Interviewer: The target is the molybdopterin synthase sulfur carrier subunit from Bacteroidota: MKINVIYFGMIAEAIGKNVETLQINSIQPNTDDLTTFFIQQYPVLKNKSFKIAVNQQMATNNTVINENDEIALLPPFAGG

The starting antibody Fv, with heavy (HC) and light (LC) chains each numbered sequentially, is: VH: EVKLEESGGGLVQPGGSMKLSCAASGFPFSSQPFDWVRQSPEKGLEWVAEIRGRAAGYAIHYAESVKGRFTVSRDDSKSSVYLQMNSLRAEDTGIYYCSGGHFDYWGQGTLVTVSA VL: QVVLTQSPGIMSASPGEKVTITCSASSSVWAVYWFQQKPGTSPKLWIYSAFILGSGVPARFRGSGSGTSYSLTISRMEAEDAATYYCQQHDSNPVTFGGGTKLEIK

Modelled complex:
């Protein structure tokens, strides 16, 4: 499955990219599967919290992820 | 289902003390940051304090208006967040919300009234 | 600290009308977040990171902007959209909120 990824804020800084296209080996990934994949791909994310949006809307456990979907990784910003 | 429930609010005199509690359920508590946010007609929404999760070393920050008077804490074994408020002033009056997950989740709030 | 100024403070809109509310920051931020609050309820995170809709938020809502200038737009006002909207930044400490925009239905 091919996905188009956008990284925001500190996530983009930590990875050194703002966008990329990735191939994932899952047929029907959920947000937990994607979280695991991104931490494996970029170990720097292991100690960071981030949230996943699909096609410019925050994903839930029920969000269906399709070929060529836009996946956004959003950092949680708490003051400081 | 994530649930946050604040308690401990009420009427208190200026200079007094009060401790608020926030009981959380429905998610892995130790990984979650929590914030206290208060609301009054005069100031609107005002951030008060944060306490971050384990991976962020439980880092704590305060609004300047409450620094030195308020103490935020958490007890991961009880899935609870606390706000100890000392030297209370009239301007501390408001509804106090517990918010978790970087403001994803909010409780119903607890009313704190500081009046002579 | 970053001061967020919302405009207008109060407005009314008829059903089907386009609504725009604004949030100006005293210094540049990466993004603002928008909250919706109805009377007697707690705030709800409505728009993430300037333009990402929260789960279940209707597609008629749109967020936009960058730097110091941000807006929330409703393409067609509906009665259920009547609420107070707050912008927030938490890119830098302390976390700050705008003063709110009360949106009423005509």
């Amino acid at each position: 499955m091919k996905i188009n990824v956008i990284y925001f804020g500190m996530i983009a800084e930590a990875i050194g990219k703002n966008v990329e296209t990735l191939q994932i080996n899952s047929i029907q990934p959920n947000t937990d599967d994607l979280t695991t994949f991104f931490i494996q791909q970029y170990p720097v994310l292991k100690n960071k919290s981030f949230k996943i949006a699909v096609n410019q809307q925050m994903a839930t456990n029920n969000t269906v992820i399709n070929e060529n979907d836009e996946i956004a990784l959003l950092p949680p910003f708490a003051g400081g | 289902e994530v649930k946050l429930e604040e308690s401990g609010g009420g009427l208190v005199q200026p200079g007094g003390s009060m401790k608020l509690s926030c009981a959380a359920s429905g998610f892995p508590f130790s990984s979650q940051p929590f914030d206290w946010v208060r609301q009054s007609p005069e100031k609107g929404l005002e951030w008060v304090a944060e306490i971050r999760g384990r991976a962020a070393g439980y880092a704590i920050h305060y609004a300047e208006s409450v620094k030195g008077r308020f103490t935020v804490s958490r007890d991961d074994s009880k899935s609870s967040v606390y706000l100890q408020m000392n030297s209370l002033r009239a301007e501390d009056t408001g509804i106090y919300y517990c918010s978790g997950g970087h403001f994803d989740y909010w409780g119903q709030g607890t009313l704190v009234t500081v009046s002579a | 600290q970053v001061v967020l100024t919302q405009s207008p403070g109060i407005m009314s809109a008829s059903p089907g009308e386009k609504v725009t509310i604004t949030c100006s920051a005293s210094s540049s931020v990466w993004a603002v977040y928008w909250f919706q609050q109805k009377p007697g309820t707690s705030p709800k995170l409505w728009i993430y990171s300037a333009f990402i809709l929260g789960s279940g938020v209707p597609a008629r809502f749109r967020g936009s902007g960058s730097g110091t200038s941000y807006s929330l737009t409703i393409s067609r006002m509906e009665a259920e959209d009547a609420a107070t909207y707050y912008c927030q930044q938490h890119d830098s400490n302390p976390v700050t909120f705008g003063g709110g925009t009360k949106l009423e239905i005509k």

Designer: Every structure and binding outcome here is computed, not measured.

Interviewer: The first candidate is LC p.Tyr33Phe. This CDR-L1 tyrosine grazes target Pro75 and Phe77.

Designer: Predicted affinity decreases, and the complex becomes uncertain. Such faint contacts don't explain why losing a hydroxyl matters.

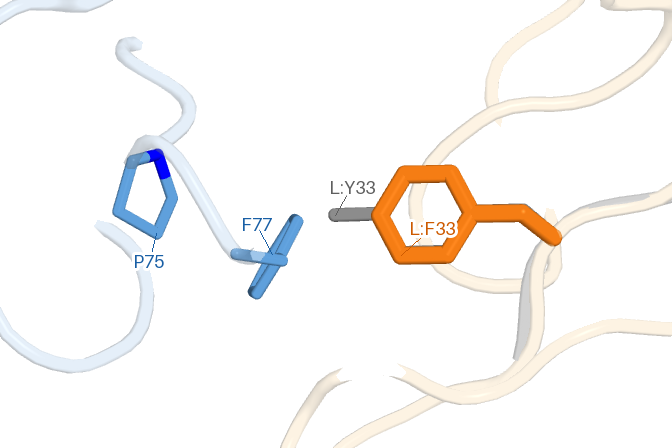
LC p.Tyr33Phe near target Pro75 and Phe77, with the old side chain gray, the new orange and the target blue. Throughout, dashed lines are the polar contacts of just the one model drawn; only those that persist from model to model count as bonds in the text.

Interviewer: What about HC p.His102Gly/LC p.Ser49Ile? The CDR-H3 histidine rests on target Pro76, and the CDR-L2 serine brushes target Phe8 and Leu74.

Designer: The pair is expected to help and becomes the reference. LC Ile49 nestles against Phe8 and Leu74, while HC Gly102 only skims Pro76 and Phe77. HC Pro33 gains target Phe77, LC Phe51 gains Gln56, and LC Ile52 gains Ala53. Isoleucine plausibly suits that hydrophobic patch, though either substitution could be responsible.

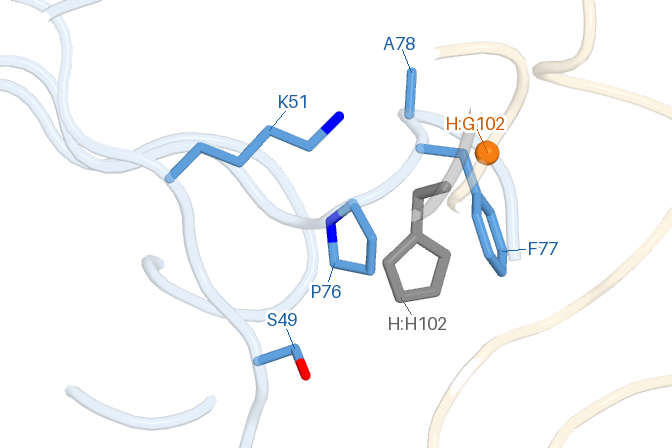
HC p.His102Gly near target Pro76 and Phe77.

Interviewer: Next is HC p.Pro33Gln/LC p.Ile52Leu. The CDR-H1 proline touches target Phe77; the CDR-L2 isoleucine spans target Ala53, Gln56, Gln57, Met58 and Leu74.

Designer: The calculation strongly disfavors it and finds no dependable arrangement. Glutamine adds polarity beside an aromatic ring and leucine branches differently, so either might spoil the fit.

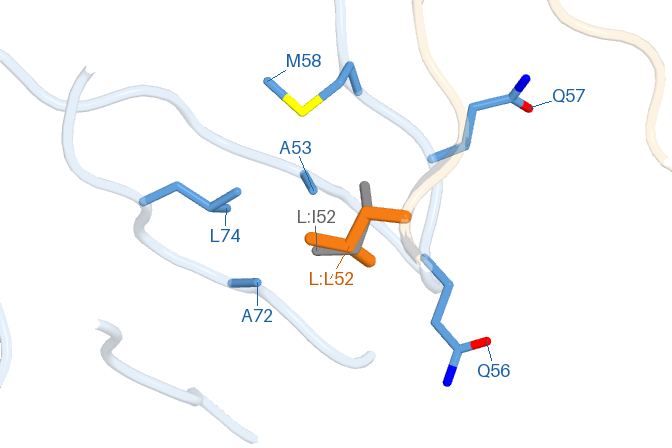
LC p.Ile52Leu overlaid on the reference pose, near target Ala53, Met58 and Leu74.

Interviewer: And LC p.Ile52Arg/p.Leu53Asn? Beside that isoleucine, Leu53 contacts target Gln57 and forms backbone-to-backbone hydrogen bonds with target Gln56 and Met58.

Designer: This is expected to be a much weaker binder, with no reliable placement. Arginine may be too long and charged for the isoleucine's site, but asparagine could contribute.

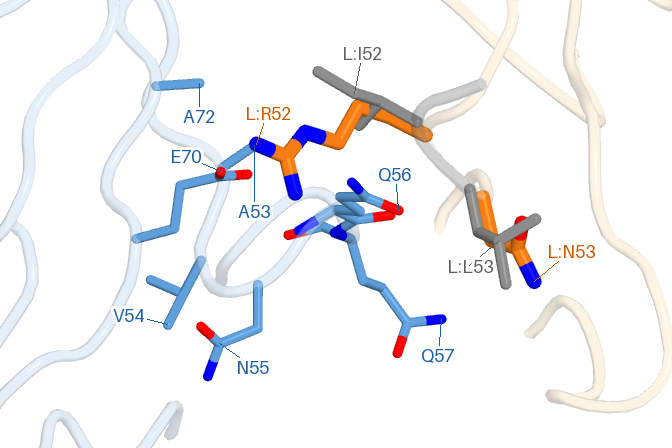
LC p.Ile52Arg/p.Leu53Asn overlaid on the reference pose, near target Ala53, Gln56 and Gln57.

Interviewer: How about LC p.Gly54Ser alone? This CDR-L2 glycine's backbone hydrogen-bonds to target Gln57.

Designer: Predicted affinity decreases sharply, leaving the binding mode unresolved. The loop probably needs glycine's backbone freedom or lacks room for a side chain.

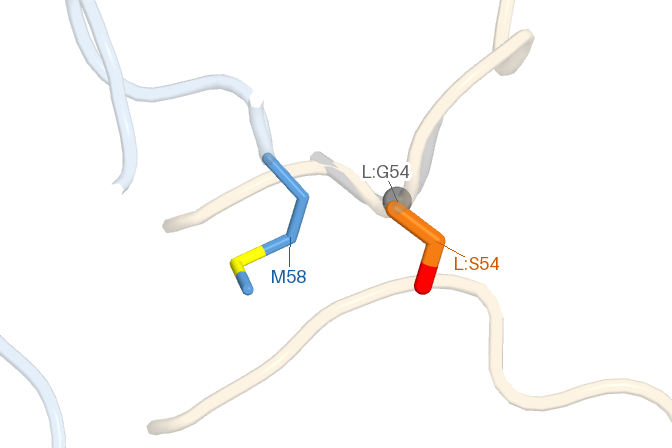
LC p.Gly54Ser beside target Met58.

Interviewer: Take LC p.Trp30Phe/p.Ser55Phe. The CDR-L1 tryptophan touches target Ala78, and the CDR-L2 serine hydrogen-bonds to target Met58's backbone.

Designer: Predicted binding is about unchanged, so the reference stays. LC Phe30 meets target Phe8 and LC Phe55 meets Thr60, while HC Arg52 loses Phe77. New packing may offset the lost contacts.

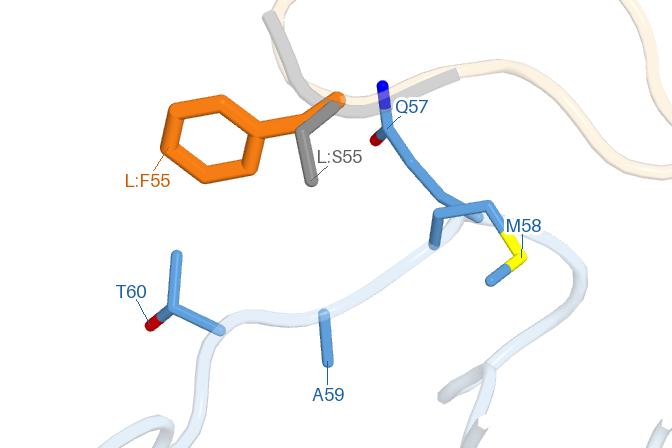
LC p.Ser55Phe near target Met58 and Thr60.

Interviewer: What of LC p.Tyr48Thr/p.Gly54Ser? Framework Tyr48 lies against target Met58, and Gly54 bonds to target Gln57.

Designer: It is expected to hurt badly, and no trustworthy complex emerges. Serine alone has that effect, so we learn little about threonine.

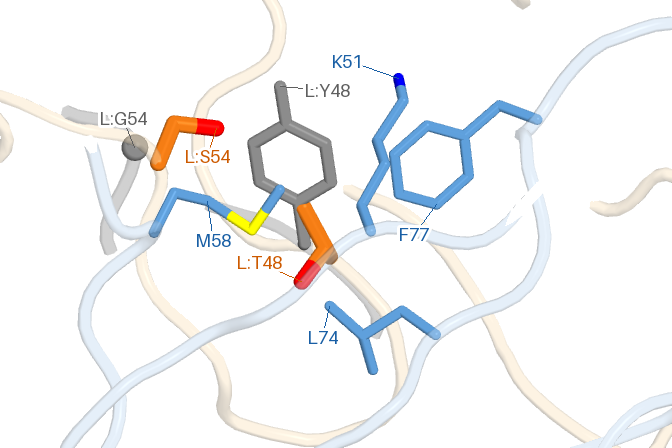
LC p.Tyr48Thr/p.Gly54Ser near target Met58 and Leu74.

Interviewer: Now HC p.Asp104Tyr/LC p.Ile52Leu. The CDR-H3 aspartate forms a salt bridge with target Lys51, and the isoleucine sits between target Ala53, Met58 and Leu74.

Designer: These are predicted to diminish binding greatly, with the docking in doubt. Tyrosine cannot supply the negative charge, but leucine is also a suspect.

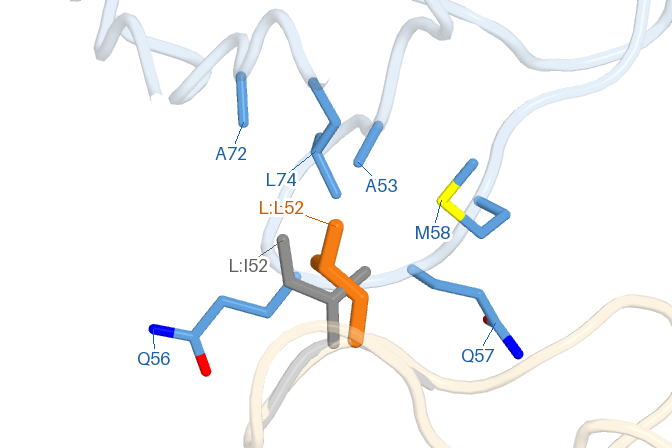
LC p.Ile52Leu overlaid on the reference pose, near target Ala53, Gln56 and Leu74.

Interviewer: Consider LC p.Gly54Ala/p.His90Arg. The glycine bonds to target Gln57; the CDR-L3 histidine leans on target Phe77 and Ala78.

Designer: Predicted affinity decreases steeply, without a settled orientation. Alanine may restrict the loop as serine seems to, and arginine replaces a compact ring with a long, charged chain.

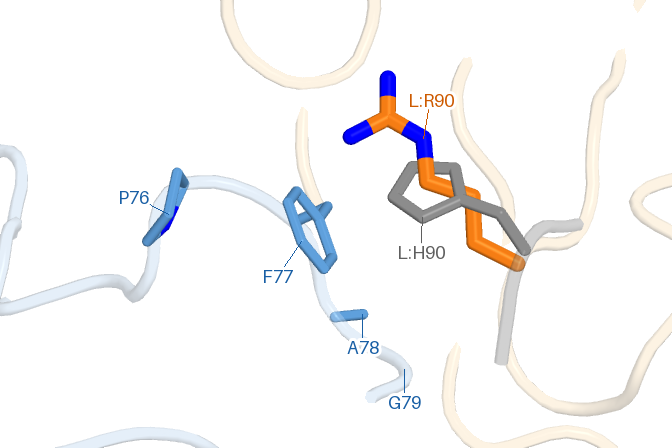
LC p.His90Arg overlaid on the reference pose, near target Phe77 and Ala78.

Interviewer: And LC p.Tyr48Ile/p.Ile52Leu, where both original residues contact target Met58?

Designer: The calculation heavily disfavors this candidate and cannot place it convincingly. Both replacements are hydrophobic, which suggests shape matters. Leucine recurs in large losses, but never appears alone.

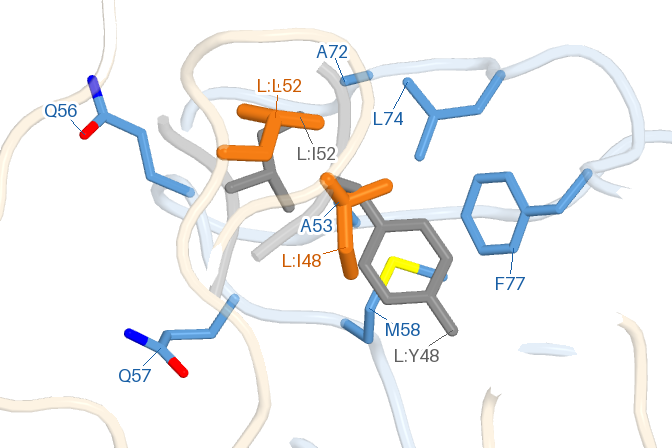
LC p.Tyr48Ile/p.Ile52Leu near target Ala53, Met58 and Leu74.

Interviewer: Then LC p.Ile49Ser/p.His90Arg. The isoleucine covers target Phe8 and Leu74, the histidine target Phe77 and Ala78.

Designer: A far weaker binder is expected, its geometry unclear. Restoring serine presumably gives up hydrophobic packing, though arginine's share is unknown.

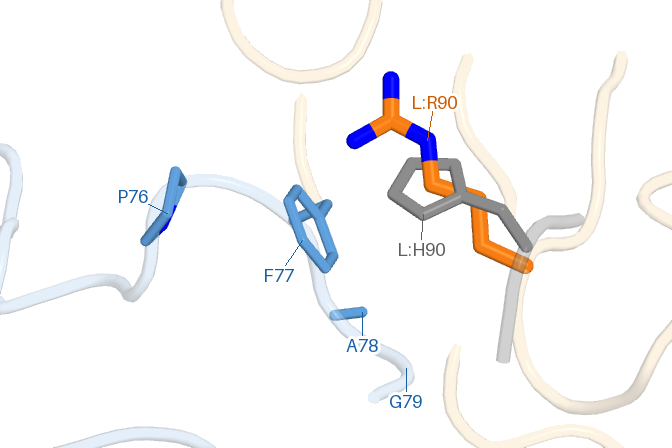
LC p.His90Arg overlaid on the reference pose, near target Pro76, Phe77 and Ala78.

Interviewer: What about LC p.Tyr33Phe/p.Ser55Asp? The tyrosine now touches target Ala78, and the serine bonds to target Met58's backbone.

Designer: Together they are expected to hurt considerably, yielding no credible complex. Aspartate's charge might sit poorly near a backbone carbonyl, but the phenylalanine could also be responsible.

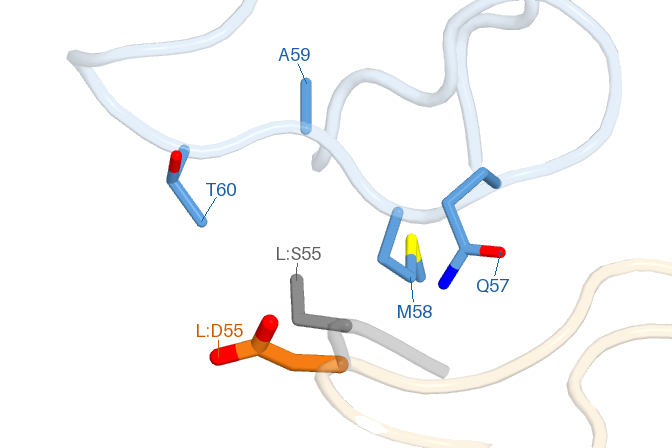
LC p.Ser55Asp near target Met58 and Thr60.

Interviewer: Next, LC p.Phe51Pro/p.Leu53Ala, both in CDR-L2. The phenylalanine touches target Phe8 and Gln56; the leucine pairs with the backbone of target Gln56 and Met58.

Designer: Predicted affinity decreases substantially, and the fit is undetermined. Both side chains shrink, and proline may distort the backbone pairing.

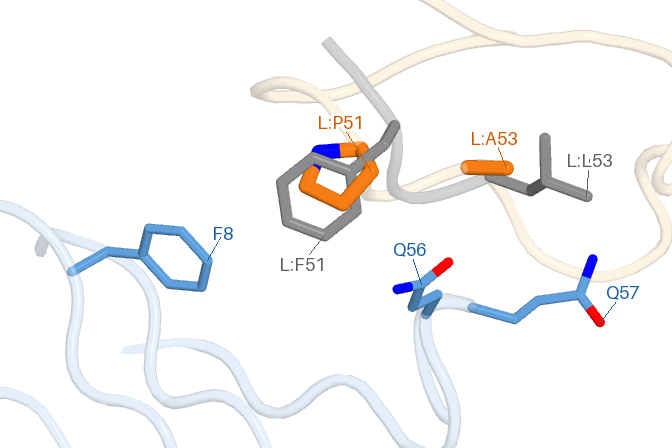
LC p.Phe51Pro/p.Leu53Ala near target Phe8, Gln56 and Gln57.

Interviewer: And HC p.Gly101Trp/LC p.Phe51Tyr? The CDR-H3 glycine scarcely reaches target Lys51 and Pro76, while the phenylalanine touches target Phe8 and Gln56.

Designer: This is predicted to boost binding greatly and becomes the reference. HC Trp101 presses against Lys51 and Pro76 and makes a backbone hydrogen bond to Lys51. LC Tyr51 keeps Gln56 but loses Phe8. The broad indole probably fills unused space, although its effect isn't isolated.

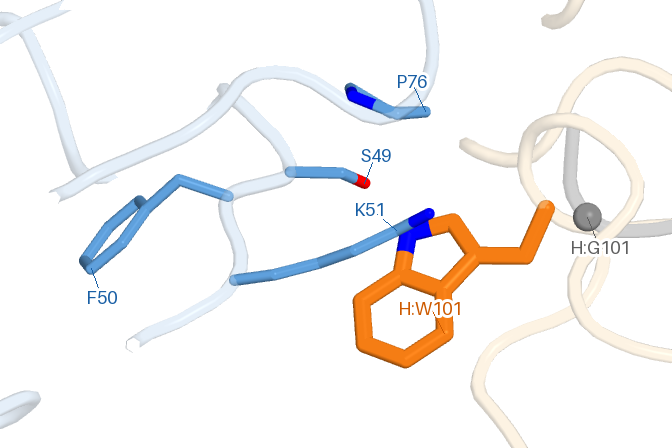
HC p.Gly101Trp near target Phe50, Lys51 and Pro76.

Interviewer: How about LC p.Ile52Tyr/p.Ser55Pro? The isoleucine contacts target Ala53, Gln56 through Met58, and Leu74; the serine bonds to Met58's backbone.

Designer: It is strongly disfavored by the calculation. LC Tyr52 keeps Ala53 and Gln56 but trades the others for target Phe8 and Ala72. LC Pro55 touches Met58 and Thr60 without the hydrogen bond, and LC Tyr51 loses Gln56. The bulky ring or rigid proline may unseat the loop.

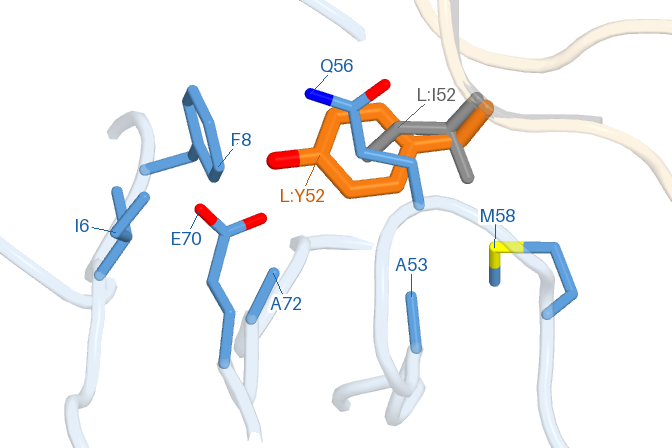
LC p.Ile52Tyr near target Phe8, Ala53, Gln56 and Ala72.

Interviewer: What does LC p.Tyr33Phe do in this reference, where the tyrosine grazes target Phe77 and Ala78?

Designer: Predicted affinity increases, making this the reference. LC Phe33 settles against Phe77. HC Trp101 gains target Phe50 and Pro75 while losing its hydrogen bond to Lys51, and HC Phe103 gains Ala78. The same substitution is disfavored in the starting design, so its value apparently depends on the surrounding residues.

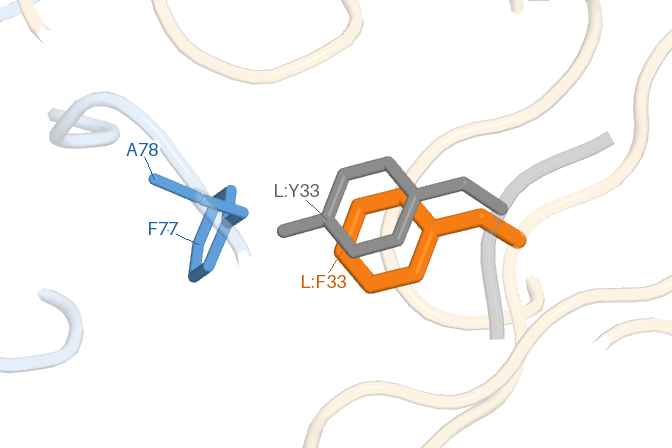
LC p.Tyr33Phe near target Phe77 and Ala78.

Interviewer: And LC p.Val95Leu? This CDR-L3 valine touches target Gly79.

Designer: The calculation is essentially indifferent, so valine stays. Leucine keeps that contact, and HC Ser31 gains a hydrogen bond to target Ser49. Either side chain seems adequate beside the glycine.

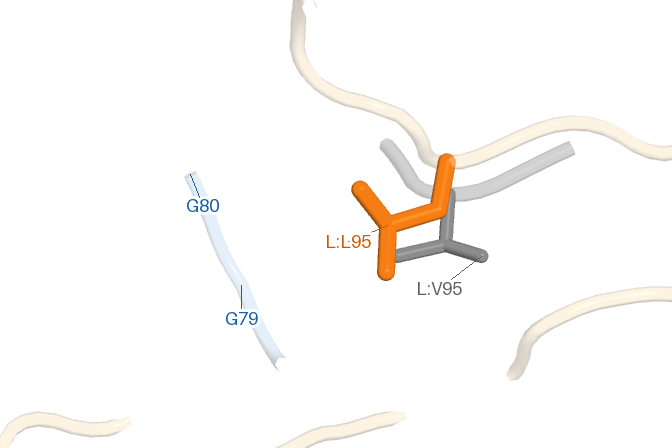
LC p.Val95Leu near target Gly79 and Gly80.

Interviewer: Which design comes out best overall?

Designer: The one carrying HC p.Gly101Trp/p.His102Gly and LC p.Tyr33Phe/p.Ser49Ile/p.Phe51Tyr. It has a confidently modelled interface and is expected to be a much stronger binder than the start: VH: EVKLEESGGGLVQPGGSMKLSCAASGFPFSSQPFDWVRQSPEKGLEWVAEIRGRAAGYAIHYAESVKGRFTVSRDDSKSSVYLQMNSLRAEDTGIYYCSGWGFDYWGQGTLVTVSA VL: QVVLTQSPGIMSASPGEKVTITCSASSSVWAVFWFQQKPGTSPKLWIYIAYILGSGVPARFRGSGSGTSYSLTISRMEAEDAATYYCQQHDSNPVTFGGGTKLEIK

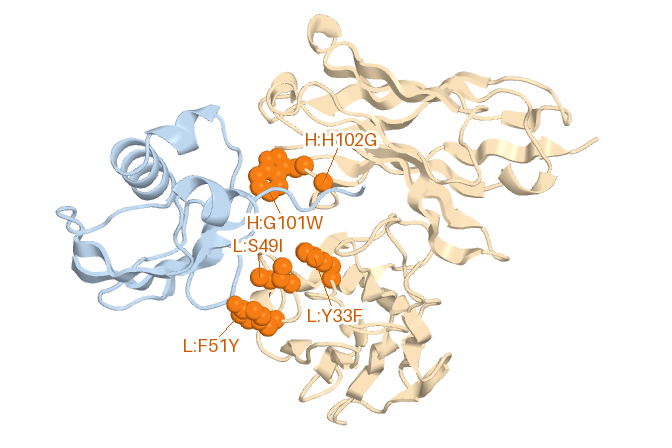
The final complex, with the target pale blue, the binder pale orange and side chains differing from the start as orange spheres.

Interviewer: What does this target want from a binder?

Designer: The predictions favor a CDR-L2 that pairs its backbone with target Gln56 through Met58, keeping LC Ile52, Leu53 and especially Gly54, with Tyr48 alongside. They favor hydrophobic cover for target Phe8, Leu74 and Phe77 from LC Ile49 and, in this setting, Phe33, with LC His90 also against Phe77. Around target Lys51 and Pro76, they favor a large aromatic at HC 101, next to Gly102, with HC Asp104 supplying the salt bridge.

Avoid adding a side chain at LC 54. Be wary of replacing LC Ile52, even with leucine, and of arginine at LC 90 or proline in CDR-L2, though those warnings rest on paired substitutions. And avoid assuming that a substitution's predicted effect holds once its neighbors change.